# A nanobody against the Pam3 plug gp18 domain

A protein surface that mixes hydrocarbon with charge poses a double problem: a partner must cover the nonpolar groups without stranding the charged ones away from water. The target here, a cyanophage baseplate Pam3 plug gp18 domain-containing protein from Fusobacterium, offers such a surface to a nanobody. All structures and binding outcomes below are computed predictions, not experimental measurements.

Target sequence: MKITILKDSIPYSTDITIKDKTYQFEFIFNSYDRRVYINLYDIDGGLIYANEPIMFGIPLWFNKVVDEKANFNHNFPEVYIIPNTIDRTIKKITFDNINEVELIVED

Starting nanobody: DVQLQESGGGSVQAGGSLTLSCTASGLTFNIYEMGWYRQAPGKERELIATIIFLDIPNYKDSVQGRFIITRDNTGDNTKSTVTLQMNRLKPEDTAVYYCNTFDGFTGKETWGQGTRVTVSS

Numbering runs sequentially along each chain, following no antibody convention. Each step is compared with the working design, the best so far.

## Around the target's Arg88 and Lys91

With Thr50Asp in place, the binder is predicted to outperform the starting design. This CDR2 threonine only grazes the target's Phe56 and Lys91, whereas aspartate packs against the target's Arg88 and forms a salt bridge with it. Charge pairing probably explains the gain, and Asp50 enters the working design.

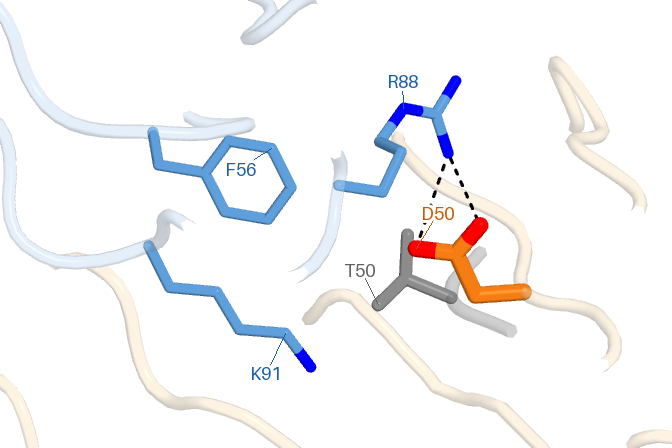
Thr50Asp beside Phe56, Arg88 and Lys91, with the old side chain gray, the new one orange and target residues blue. Dashes in these pictures mark polar contacts in a single prediction; some don't hold up in repeat predictions, and the text doesn't count them.

Glu33Ala registers as probably neutral for affinity. Alanine gives up this CDR1 glutamate's packing on the target's Phe56 and its salt bridge to Lys91. The binder's Asp50 now pairs with that lysine, apparently compensating. The swap is not kept.

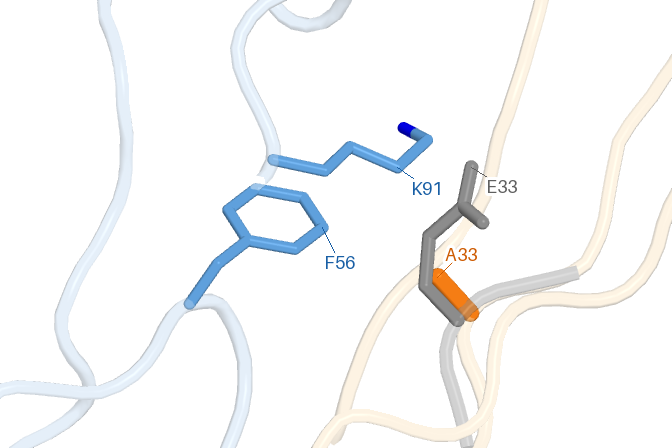
Glu33Ala with the target's Phe56 and Lys91.

## CDR2 and CDR3 on the nonpolar surface

The binder bearing Phe53Asp + Gly104Leu is predicted to fall far below the working design. No reliable pose emerges. Phe53, in CDR2, normally rests on the target's Pro59, Phe62, Tyr80 and Ile82, an unlikely home for a carboxylate. Gly104, in CDR3, merely skirts the target, and this step cannot apportion the blame.

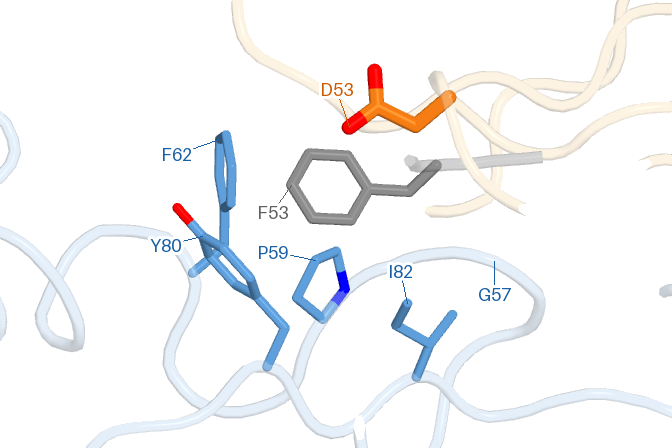
Phe53Asp laid onto the earlier pose, among the target's Pro59, Phe62, Tyr80 and Ile82.

The model says Ile52Gln + Pro57Trp weakens the interface. In CDR2, Ile52 packs on the target's Phe56 and Arg88, which glutamine only brushes, while tryptophan finds no lasting contact. Lost nonpolar packing is a plausible cause, though either swap could contribute.

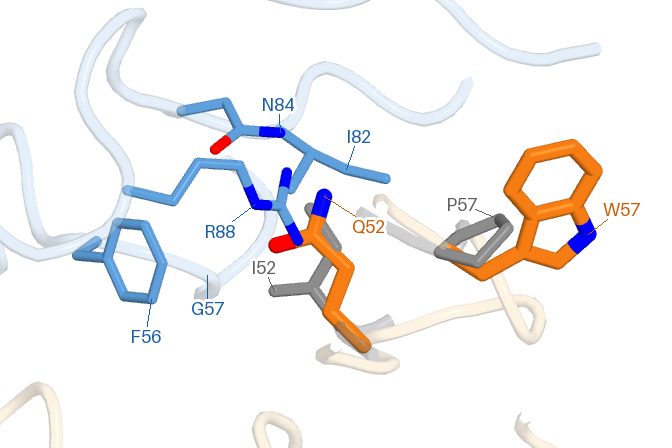
Ile52Gln + Pro57Trp near the target's Phe56, Ile82, Asn84 and Arg88.

With Glu33Ala + Phe105Arg in place, the binder is predicted to match the working design. Asp50 again takes over the target's Lys91. In CDR3, arginine keeps the phenylalanine's contact with the target's Ile58 but loses Met55, suggesting that a ring is dispensable here. Neither swap is adopted at this step.

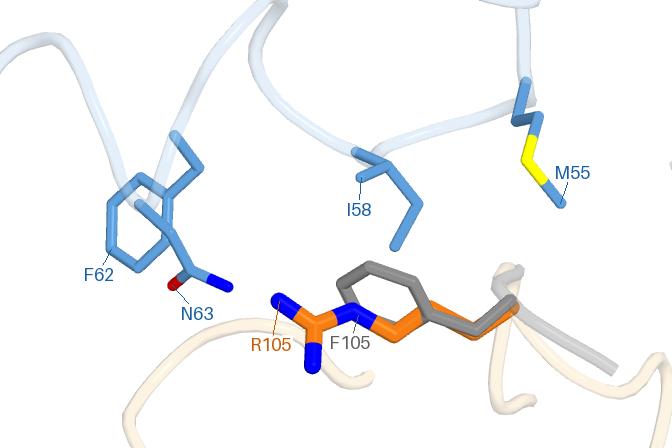
Phe105Arg near the target's Met55, Ile58 and Phe62.

Phe102Ala + Gly104Asn likely leaves affinity about the same. Alanine still touches the target's Lys91 but releases Phe56. The new asparagine packs on Phe56 and hydrogen-bonds to the Lys91 backbone, so one CDR3 position may be covering for the other. The working design stands.

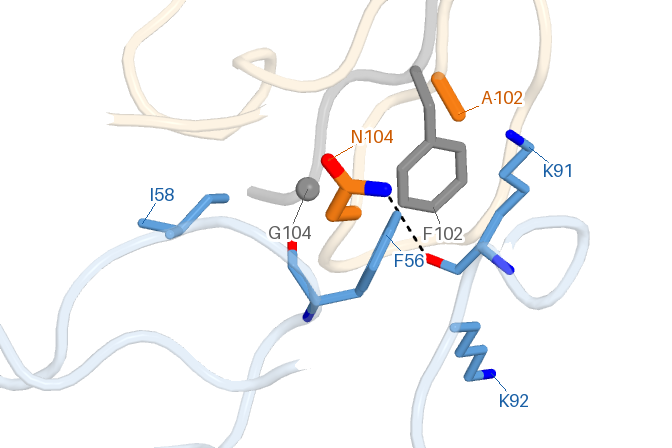
Phe102Ala + Gly104Asn with the target's Phe56, Ile58, Lys91 and Lys92.

The binder bearing Phe53Asp alone is predicted to do far worse. Again the model finds no dependable pose, so this swap suffices to reproduce the earlier collapse. It presumably both removes the ring's packing and confronts a nonpolar patch with a charge that prefers water.

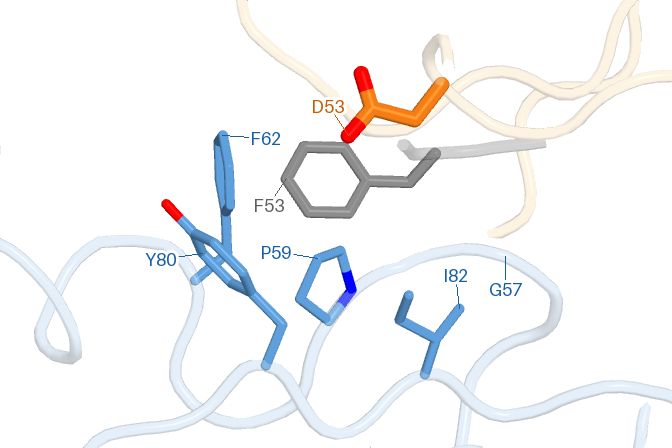
Phe53Asp laid onto the earlier pose, facing the target's Pro59, Phe62, Tyr80 and Ile82.

## Between the target's Phe56 and its basic residues

According to the model, Ile52Thr + Phe102Tyr weakens binding. Tyrosine preserves the phenylalanine's packing and adds a hydrogen bond to the backbone of the target's Lys91. Threonine, however, loses the target's Phe56 and scarcely reaches Arg88, and the binder's Glu33 turns from Lys91 to Arg88. The added hydrogen bond apparently cannot offset these changes.

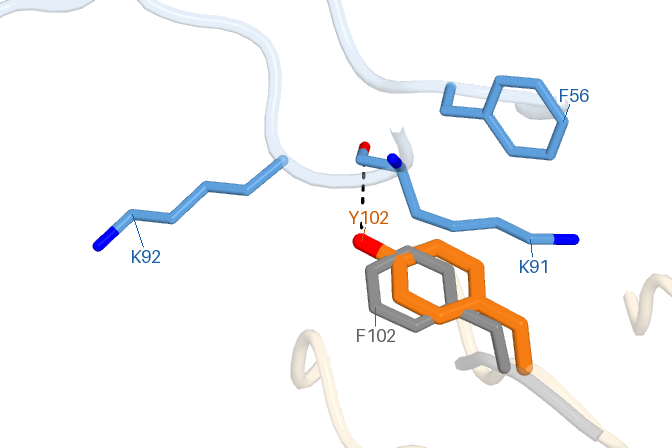
Phe102Tyr beside the target's Phe56, Lys91 and Lys92.

With Asp50Thr + Ile52Thr in place, the binder is predicted to underperform badly, and it has no trustworthy pose. The pair removes both the carboxylate and the hydrocarbon that meet the target's Arg88. The starting design docks with Thr50, so the two losses probably compound.

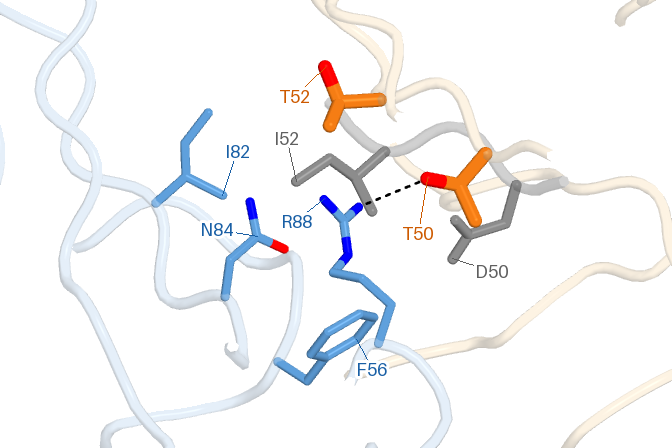
Asp50Thr + Ile52Thr near the target's Phe56, Ile82, Asn84 and Arg88.

## The flanks of the interface

Asn58Ser + Phe105Arg signals a possible gain in predicted affinity. Serine, in CDR2, packs on the target's Arg88 as asparagine does, and Arg105 holds the target's Ile58 while releasing Met55. The binder's Ile56 gains a backbone hydrogen bond to Arg88 and packs on the target's Ile104. The smaller serine may let the loop settle, but it is never tested alone. Both swaps join the working design.

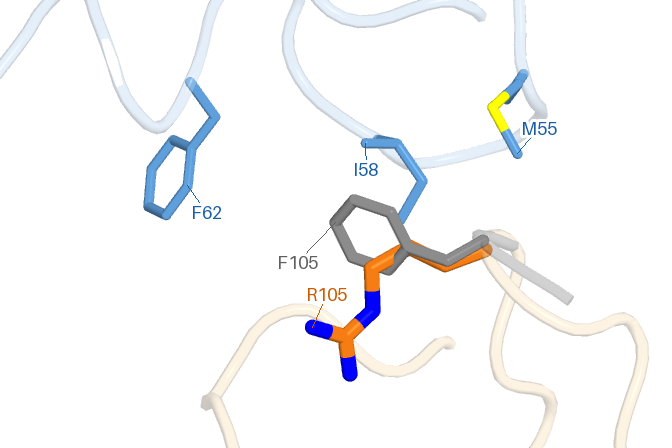
Phe105Arg with the target's Met55, Ile58 and Phe62.

## CDR2 beside the target's Ile82 and Arg88

The binder bearing Asp50Gly + Phe53Val is predicted to trail the working design by a wide margin. Glycine forfeits the salt bridge to the target's Arg88, although the binder's Glu33 takes it up. Valine reaches the target's Pro59 and Ile82 but not Phe62 or Tyr80. Being nonpolar may not be enough at position 53, though the two effects cannot be separated.

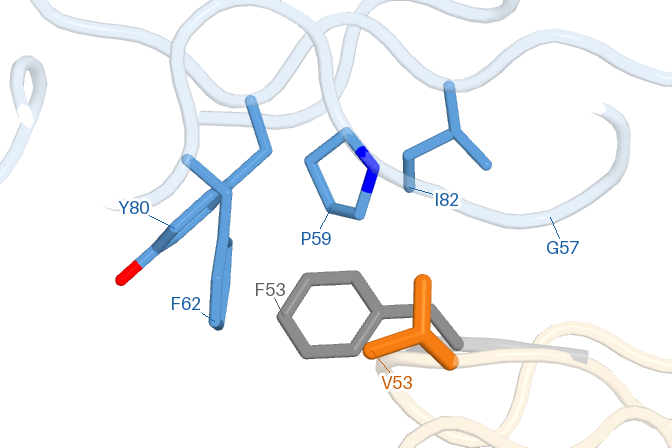
Phe53Val among the target's Pro59, Phe62, Tyr80 and Ile82.

The model has Ile52Glu weakening the interface severely. No convincing pose remains, whereas isoleucine packs on the target's Phe56, Asn84 and Arg88. A nearby arginine does not guarantee a home for an acid: this position seems to need hydrocarbon, and a second carboxylate close to the binder's Asp50 may add repulsion.

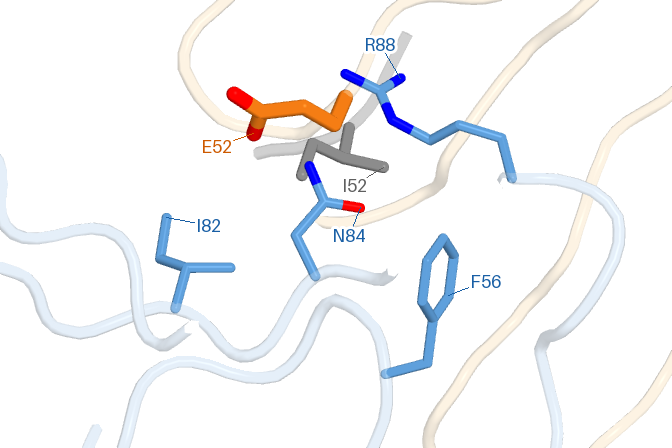
Ile52Glu near the target's Phe56, Ile82, Asn84 and Arg88.

## The loops around the target's Ile58 and Phe62

With Pro57Glu + Gly104Trp in place, the binder is predicted to fare far worse. Glutamate, like proline, hardly meets the target's Arg88. Tryptophan gains the target's Ile58, but the binder's Phe102 and Arg105 lose their hold on Phe56 and Ile58 respectively, and its Ile56 loses the backbone hydrogen bond. Crowding in CDR3 or the loss of proline's rigidity in CDR2 could be responsible.

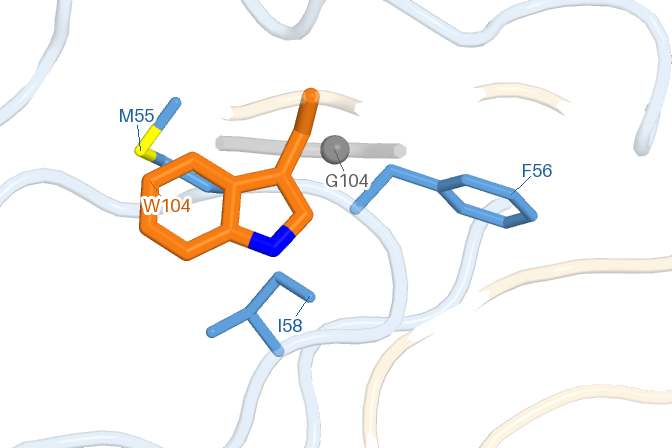
Gly104Trp with the target's Met55, Phe56 and Ile58.

Glu33Ala + Leu54Tyr reads as a possible improvement in predicted affinity. The binder's Asp50 now bridges both basic residues, and its Phe29 and Ile31 gain the target's Ile58 and Pro59 respectively. Yet tyrosine abandons the CDR2 leucine's packing on the target's Tyr80, Ile82 and Glu106, and only skims Phe62. Glu33Ala alone is neutral in an earlier design, which hints at a role for tyrosine that its contacts do not explain. Both swaps are carried forward.

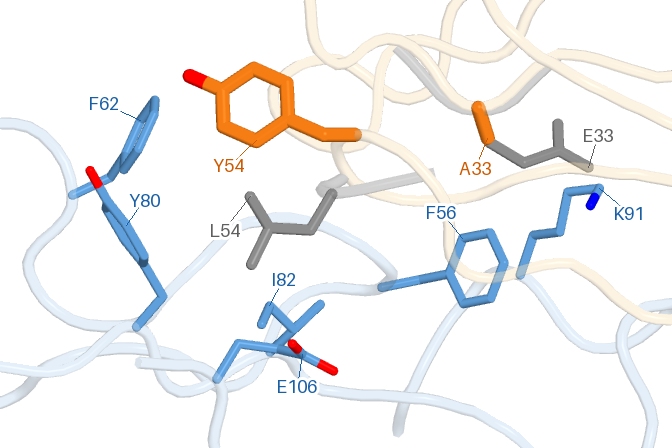
Glu33Ala + Leu54Tyr with the target's Phe56, Phe62, Tyr80, Ile82, Lys91 and Glu106.

The binder bearing Phe102Ile + Gly104Val is predicted to underperform the working design. Isoleucine keeps the target's Lys91 but loses Phe56. Valine picks up the target's Phe56 and Ile58, while the binder's Phe29 leaves Ile58. Unlike asparagine in the earlier neutral pair, valine has no side-chain hydrogen bond to offer, which may matter.

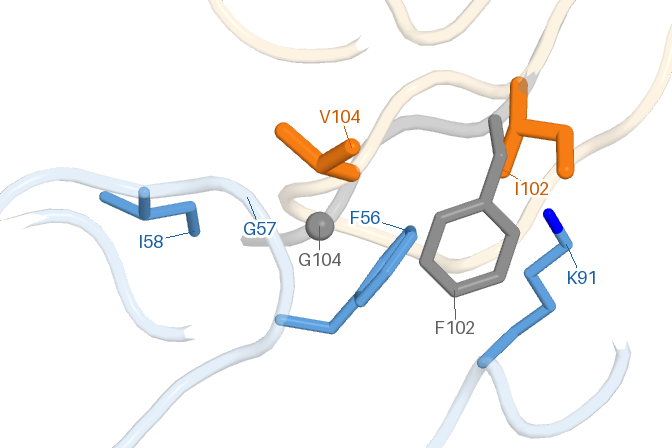
Phe102Ile + Gly104Val beside the target's Phe56, Ile58 and Lys91.

In the model, Phe53Leu weakens the interface sharply. Leucine retains the target's Tyr80 and Ile82 but exchanges Pro59 for Glu106. Since it is also hydrophobic, the loss suggests that the ring's flat shape and reach matter.

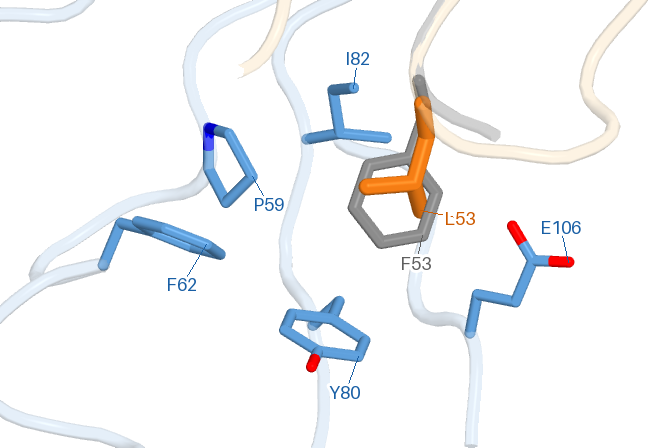
Phe53Leu among the target's Pro59, Phe62, Tyr80, Ile82 and Glu106.

With Ile31Val in place, the binder is predicted to match the working design. The shorter CDR1 side chain keeps the target's Phe62 and gives up Pro59, apparently a minor contact for this residue. Ile31 stays.

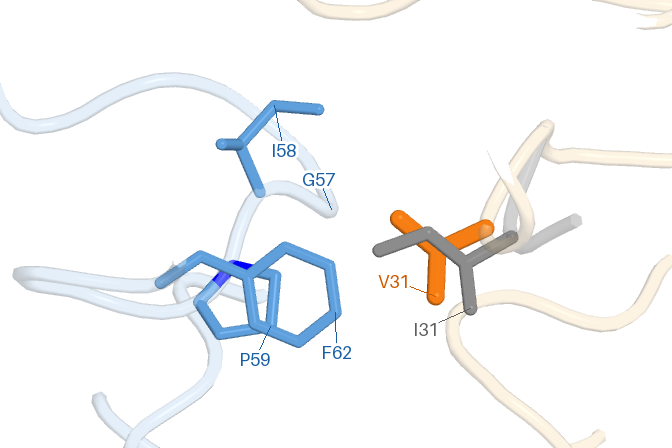
Ile31Val near the target's Ile58, Pro59 and Phe62.

## What the site asks of a binder

The best design carries Glu33Ala + Thr50Asp + Leu54Tyr + Asn58Ser + Phe105Arg. It is predicted to bind far better than the starting nanobody, through a confidently modelled interface.

Final nanobody: DVQLQESGGGSVQAGGSLTLSCTASGLTFNIYAMGWYRQAPGKERELIADIIFYDIPSYKDSVQGRFIITRDNTGDNTKSTVTLQMNRLKPEDTAVYYCNTFDGRTGKETWGQGTRVTVSS

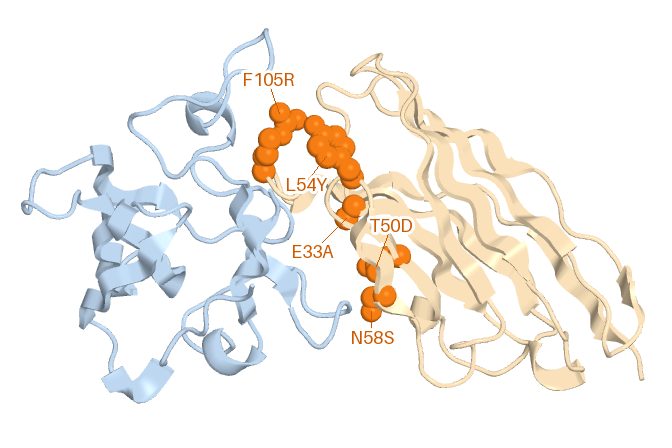
The final complex, with the target pale blue, the binder pale orange and side chains that differ from the start as orange spheres.

The predictions favor a binder anchored by three CDR2 side chains: an aspartate at 50 for the target's Arg88 and Lys91, an isoleucine at 52 against Phe56 and Arg88, and a phenylalanine at 53 on Pro59, Tyr80 and Ile82. The binder's Ile56 backbone and Phe102 ring add support. Its Ala33, Tyr54, Ser58 and Arg105 are favored as parts of pairs, without individual credit, and position 31 accepts isoleucine or valine.

The swaps to avoid are acids at binder positions 52 and 53, and aliphatic replacements for the ring at 53. On the weaker evidence of paired swaps, the predictions also discourage neutral polar residues at 52, removing the acid at 50, replacing Pro57, and placing a hydrophobic side chain at 104.